Side-chain choices in a minibinder for ribosomal protein uS5

How does a small protein hold on to a surface where greasy and charged side chains lie side by side? It has to cover the nonpolar atoms while leaving each charge with a partner or with access to water. That is the problem posed by this site on small ribosomal subunit protein uS5, from candidate phyla bacteria. All structures and outcomes described here come from computation, and none has been measured.

Target sequence: MAEYNKQSRDSRGPRGGGAGRGRGPRRGGDRREAREFDQKVVEVSRVSRTVKGGKRMRFRALVVIGDRKGKVGIGLRKGLDVPESVAKAVAAAKKNMITVVLREGTIPHEIREKYKASTVFLKPASAGTGVIAGGAVRQLLDLAGVKNVLSKMYGSRNKVNTLMAAFNALGNMESHTDKREMRKA

Starting binder, 94 residues: DDNSPKFKAIRKDMKKASKKLAKLIKKYSKKLAKKFKSIAKKISPKRNIDDDTAAFHYARKALKNSGVVKNKKVRKEVKKILEEYGFSFDFDDQ

A model of the two together, with the target as the first chain:
């Protein structure tokens, strides 16, 4: 289901600081009116049992953010409860952004990437194909702004590992122009 | 998904906690109480769960970093309300 409303709202002000405004100062340090990135919570899970210390319920949030124009990031963070875990994951994602060169709504070349037991294969596709991907990988590609792409998942279908494999695949893409840009970056 | 039973329950708990916190802290800070009251009003299945959780968390951080919780009795009551709904006040400040 498309549960995330991508047009509804930008989160937090840019420099948040102490005011606790996910969207509060709209234009924090840089006077922005709209959220810079769309966000999607891919998964929230418990990561430990509560009884061994009498408490310390811990949650892990997996989040994807992106501008739908090639810039996308992922965050995986733990917290004591769901709101904290999501907030920390979003902050982490903002610090781990990549840029994918999109050519007419698709990726520049095919790539295969493995992360732990999960392997993701991505292949460019022509206009009209759509995003042929499942689950978390689809959410990543959507937020990256990919309009047409073929994908296959091999091995473990673990959401974290497949998302990591796909993110690394997008980050490891190269082209004639991208090689020169990577040297400068 | 944003409308899963899990996320619906979390929204309900954030809404209830925000209402109780607003009531508790109103006599110490009208500004912070208004912030929590606004959050309780805005939490909705029509909003992204990440927007709702972010607003709630940032308001808690503002409260934690405020002079309101320098009073140990107030801090204890804030923690009790949060824990009643499955949330913590011991989260990382940064």
């Amino acid at each position: 289901m498309a549960e995330y409303n991508k047009q509804s709202r930008d989160s937090r002000g840019p420099r948040g600081g102490g005011a606790g405004r996910g969207r509060g100062p709209r234009r924090g340090g840089d006077r922005r009116e709209a959220r810079e990135f769309d966000q999607k919570v891919v998964e929230v899970s418990r990561v430990s049992r509560t009884v061994k210390g009498g408490k310390r319920m811990r949650f892990r949030a997996l989040v994807v953010i992106g501008d739908r124009k090639g810039k996308v990031g992922i965050g995986l963070r733990k917290g004591l409860d769901v709101p904290e875990s999501v907030a920390k994951a979003v902050a982490a994602a903002k610090k781990n952004m990549i840029t994918v060169v999109l050519r007419e709504g698709t990726i520049p070349h095919e790539i295969r990437e493995k992360y732990k037991a999960s392997t993701v294969f991505l292949k460019p596709a022509s206009a009209g194909t759509g995003v042929i991907a499942g689950g978390a990988v689809r959410q990543l590609l959507d937020l990256a702004g990919v309009k047409n792409v073929l994908s296959k998942m091999y091995g473990s279908r673990n959401k974290v590992n497949t998302l990591m494999a796909a993110f690394n695949a997008l980050g490891n893409m190269e082209s004639h122009t991208d090689k020169r840009e990577m040297r400068k970056a | 998904d944003d409308n899963s039973p899990k996320f619906k329950a979390i929204r309900k708990d954030m809404k209830k906690a925000s209402k109780k916190l607003a009531k508790l802290i109103k006599k110490y800070s009208k500004k912070l109480a208004k912030k929590f009251k606004s959050i309780a009003k805005k939490i909705s299945p029509k909003r992204n769960i990440d927007d709702d959780t972010a607003a709630f968390h940032y308001a808690r951080k503002a409260l934690k970093n405020s002079g309101v919780v320098k009073n140990k009795k107030v801090r204890k009551e804030v923690k009790k309300i949060l824990e009643e709904y499955g949330f913590s006040f011991d989260f990382d400040d940064q």

The binder's third helix lies against a target helix that includes Pro83, Glu84 and Ala87, and reaches a neighboring target strand at Gln39 and Val41. Its first helix and C-terminal loop add further contacts. Each step is compared with the baseline, meaning the best design so far.

What does T53L do in the binder's third helix? Predicted affinity rises sharply, and the variant becomes the baseline. Thr53 rests against only the target's Pro83, whereas Leu53 also reaches Val82 and Val86. The binder shifts, so that its Asp50 meets target Lys40 and hydrogen-bonds to the backbone of Val41, while its Ile49 leaves Val41. A longer, nonpolar side chain probably covers this hydrophobic patch better than threonine can.

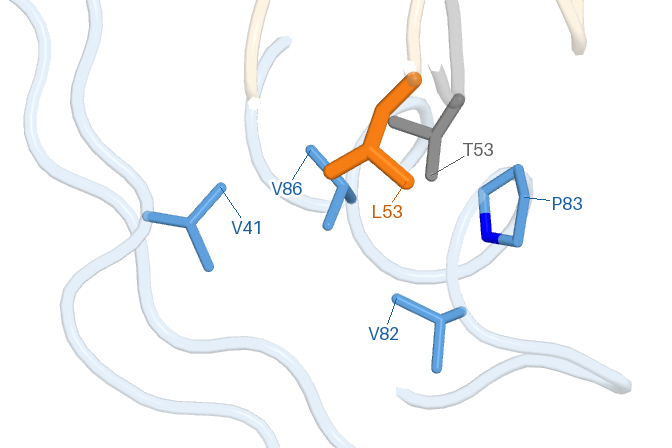
T53L beside target Val41, Val82, Pro83 and Val86, with the old side chain in gray, the new one in orange and target residues in blue. Dashes in these pictures mark polar contacts in a single prediction; a bond that most other predictions lack is treated as absent in the text.

How does K35R, in the second helix, compare? It scores about level with the baseline and is not kept. Neither lysine nor arginine makes lasting contact with the target here, and the positive charge is preserved.

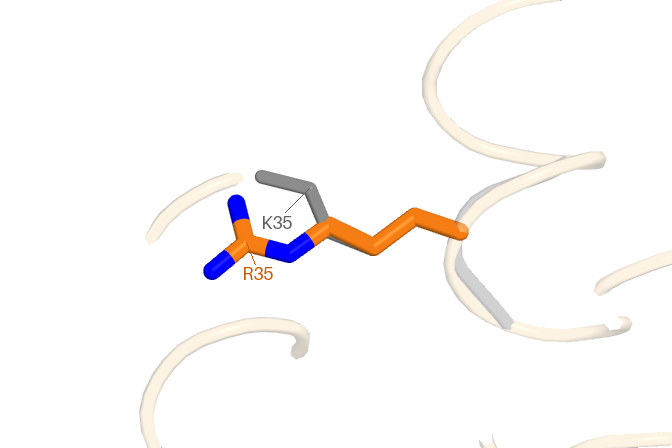
K35R, with the old binder laid onto the new pose and no target residue near enough to draw.

What happens with L53E? Computed binding goes down steeply, so leucine stays. In place of the contacts with target Val82, Pro83 and Val86, there is no reliably placed complex to inspect. The likely reason is the cost of taking water from a carboxylate on a patch that offers it no partner.

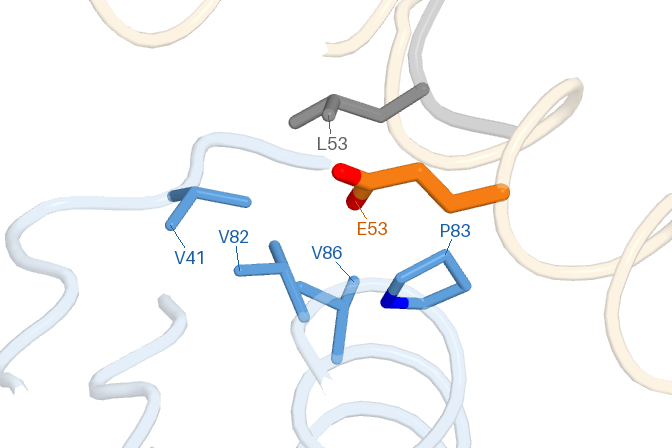
L53E with target Val41, Val82, Pro83 and Val86.

And F56K, one turn along the same helix? This variant scores far below the baseline and is dropped. Phe56 lies against the target's Pro83, and with lysine the binder's position becomes uncertain. An aromatic face pairs well with a proline ring, and a flexible, charged chain is presumably a poor substitute.

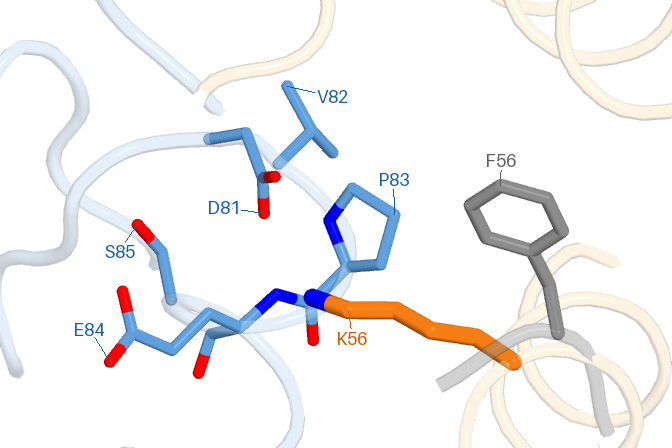
F56K laid onto the earlier pose, with target Asp81, Val82, Pro83, Glu84 and Ser85.

What comes of L53I? Predicted affinity is essentially unchanged, and Leu53 remains. Isoleucine still touches target Pro83 and Val86 but loses Val82, and the salt bridge from binder Asp51 to target Arg35 disappears. Nonpolar character and size seem to matter more here than where the side chain branches.

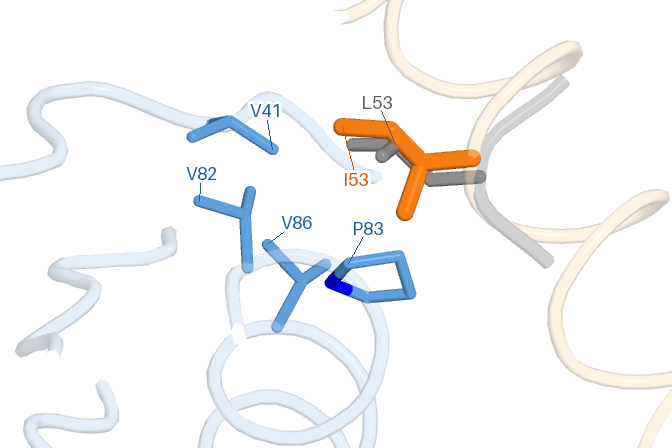
L53I with target Val41, Val82, Pro83 and Val86.

How does D2H fare in the binder's N-terminal loop? Predicted affinity falls, and the mutation is set aside. Asp2 forms a salt bridge with the target's Lys40, while His2 finds no stable partner and the pose moves. Losing the charge pair is a plausible cause.

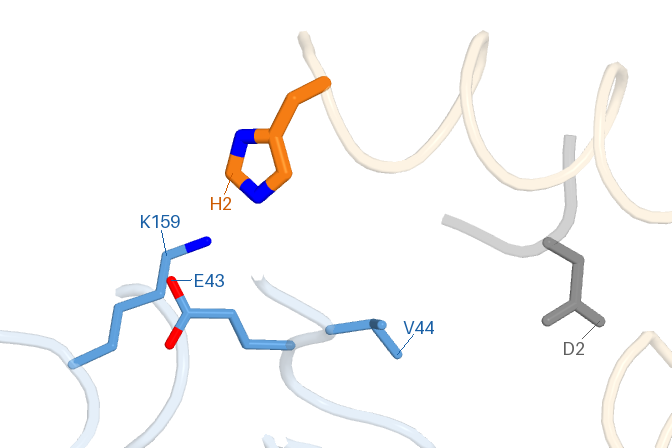
D2H, with the old binder laid onto the new pose, near target Glu43, Val44 and Lys159.

What follows from L53F/H57N, both in the third helix? The pair scores below the baseline and is not carried forward. Phe53 meets target Val82, Pro83 and Val86, as leucine does. His57 spans target Pro83, Glu84 and Ala87, but Asn57 keeps only Pro83, adding a hydrogen bond to its backbone. The binder also moves, and its Asp50 loses the Lys40 contact and the Val41 backbone bond. Extra bulk at 53 or reduced coverage at 57 could be responsible, and this step cannot separate them.

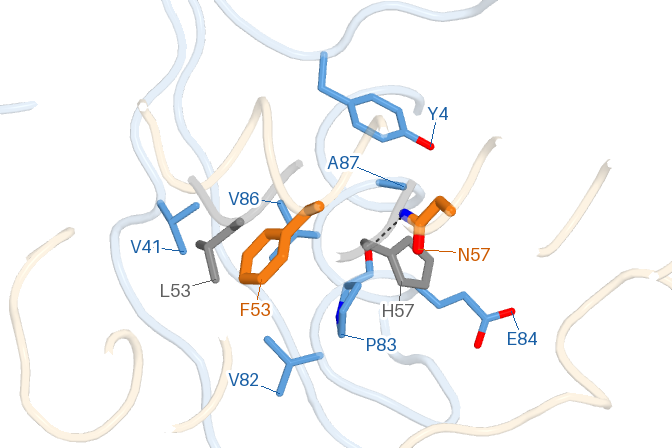
L53F/H57N with target Tyr4, Val41, Val82, Pro83, Glu84, Val86 and Ala87.

What about D90W, in the C-terminal loop? Predicted affinity is much lower, so Asp90 stays. The aspartate residue makes a backbone hydrogen bond with the target's Lys55, and the tryptophan variant cannot be placed with confidence. A backbone bond alone does not explain so large an effect, though the bulky ring or the lost charge may alter how the loop lies.

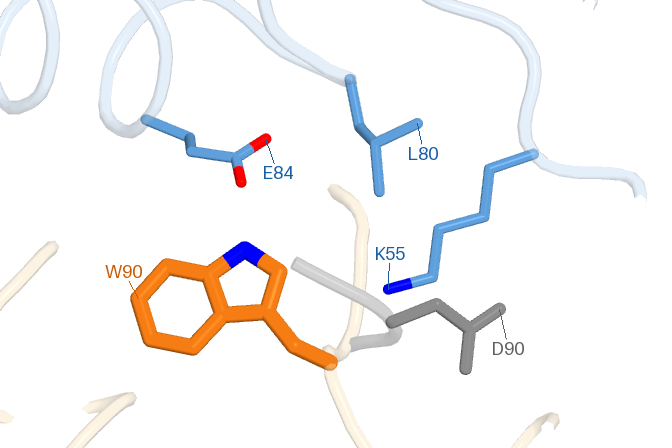
D90W laid onto the earlier pose, with target Lys55, Leu80 and Glu84.

Where does L53W land? It scores far below the baseline, which keeps its leucine. The fit against target Val82, Pro83 and Val86 gives way to an uncertain arrangement. Since leucine and isoleucine both suit this position, tryptophan is probably too large for the space between the helices.

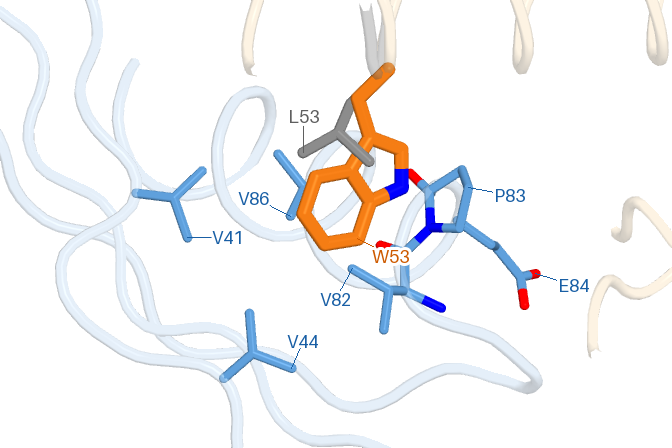
L53W laid onto the earlier pose, with target Val41, Val44, Val82, Pro83, Glu84 and Val86.

How does the design respond to D90S/D92I in the C-terminal loop? Predicted affinity decreases, and neither mutation is kept. Ser90 only grazes target Leu80, without the backbone bond to Lys55. Ile92 loses the backbone bond that Asp92 makes with target Glu84 and finds no steady replacement. As the pose changes, binder Phe91 leaves Glu84 and binder Asp2 parts from Lys40. The acidic loop may suit the basic target residues nearby, but neither mutation can be blamed alone.

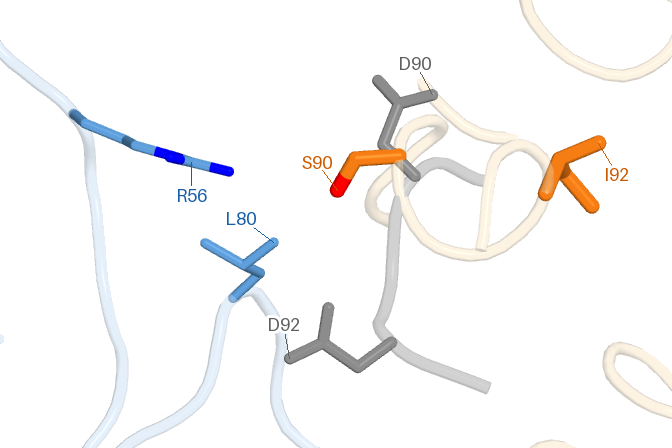
D90S/D92I, with the old binder laid onto the new pose, near target Arg56 and Leu80.

What is the effect of A54L/N65K in the third helix? Computed binding goes up, and both mutations enter the baseline. Ala54 hardly reaches the target's Arg35, whereas Leu54 settles against Gln39, Val86, Ala87 and Val90, extending the nonpolar contact along the target helix. Position 65 has no lasting target contact before or after. That makes Leu54 the likelier contributor, although it is not tested alone.

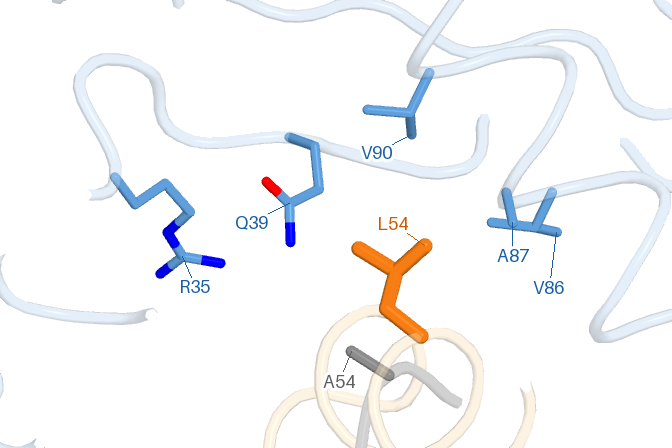
A54L with target Arg35, Gln39, Val86, Ala87 and Val90.

What does D50V do near the start of that helix? Predicted affinity increases, making this the new baseline. Asp50 lies along target Gln39, Lys40 and Val41 and hydrogen-bonds to the Val41 backbone. Val50 gives up that bond, keeps those neighbors and adds Val86. In the shifted pose, binder Phe7 reaches Val41, Asn48 bonds to the Gln39 backbone, and Asp92 gains a backbone bond with target Lys88. The salt bridge from binder Asp2 to Lys40 is lost, so it is not indispensable. Valine probably sits more comfortably than a carboxylate between the target's valines.

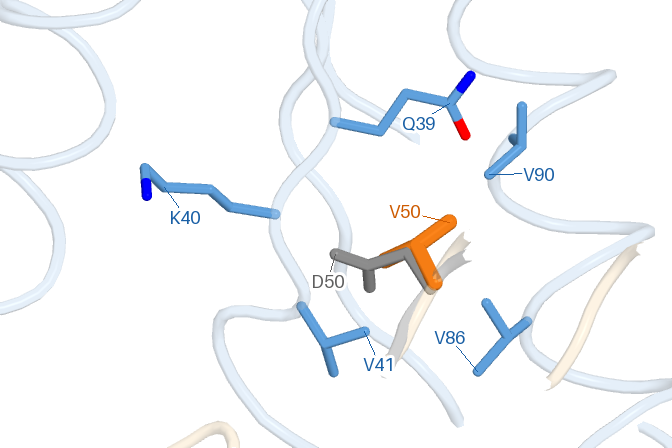
D50V, with the old binder laid onto the new pose, among target Gln39, Lys40, Val41, Val86 and Val90.

And F87W, in the C-terminal loop? Computed binding holds about steady, and Phe87 is retained. Either ring rests on target Asp81 and Pro83, although the pose moves and binder Asp92 loses its backbone bond and salt bridge with Lys88. There appears to be room for the larger ring but no net benefit from it.

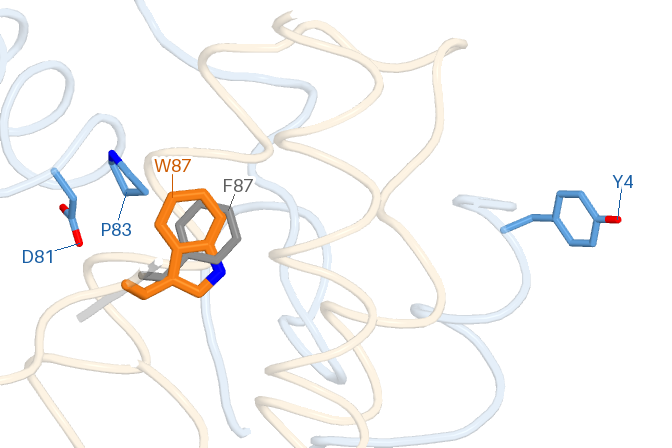
F87W with target Tyr4, Asp81 and Pro83.

How does R60W, in the third helix, turn out? Predicted affinity barely moves, leaving the baseline as it is. Arg60 forms a salt bridge with the target's Asp81, while Trp60 has no regular partner. The binder shifts, bringing its Asp90 against target Leu80 and costing its Asp92 the backbone bonds to Glu84 and Lys88 and the Lys88 salt bridge. These polar links may be worth little, as is common for those exposed to water, or the new contact may offset them.

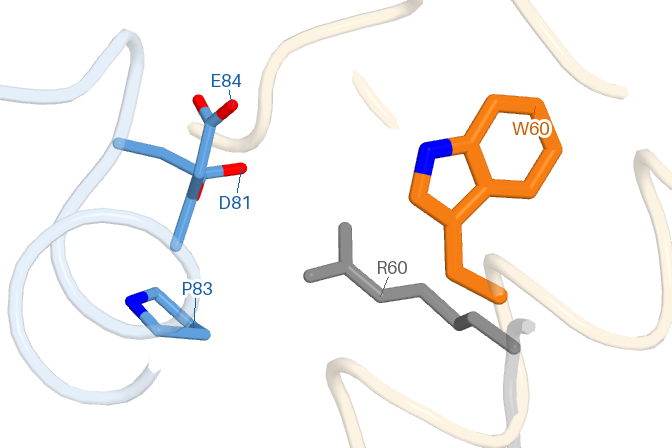
R60W with target Asp81, Pro83 and Glu84.

What happens with E83M in the binder's fourth helix? It scores much the same as the baseline and is not adopted. The pose shifts, but neither glutamate nor methionine engages the target steadily.

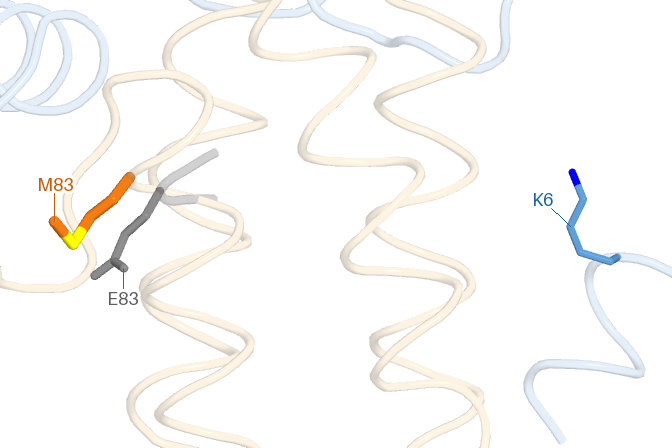
E83M with target Lys6.

Which design comes out best overall? It is the one carrying D50V/T53L/A54L/N65K, whose predicted affinity is far higher than the starting binder's and whose interface is modelled with confidence.

Its sequence: DDNSPKFKAIRKDMKKASKKLAKLIKKYSKKLAKKFKSIAKKISPKRNIVDDLLAFHYARKALKKSGVVKNKKVRKEVKKILEEYGFSFDFDDQ

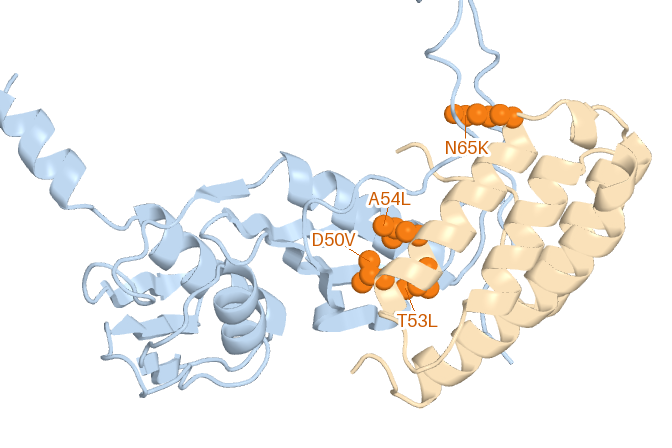
The whole final complex, with the target in pale blue, the binder in pale orange and the side chains of D50V/T53L/A54L/N65K as orange spheres.

So what does this target want from a binder? The predictions favor a helix with a nonpolar face laid over the target's Val82, Pro83, Val86, Ala87 and Val90 and the adjacent Val41. Binder position 53 does best with a medium aliphatic side chain, leucine or isoleucine. Valine at 50 and, probably, leucine at 54 extend that face. Phe56 and an aromatic ring at 87 help cover target Pro83, and the best design keeps His57 across Pro83, Glu84 and Ala87.

Around this core, the predictions favor keeping the binder's aspartates at 90 and, less certainly, at 2 and 92, although individual salt bridges can be lost without a net penalty. They disfavor glutamate or tryptophan at 53, lysine at 56 and tryptophan at 90, and show no gain from the mutations at 35 and 83, which lack steady target contact. The modelled preference is for nonpolar side chains sized to fit the center, with charges left around the rim.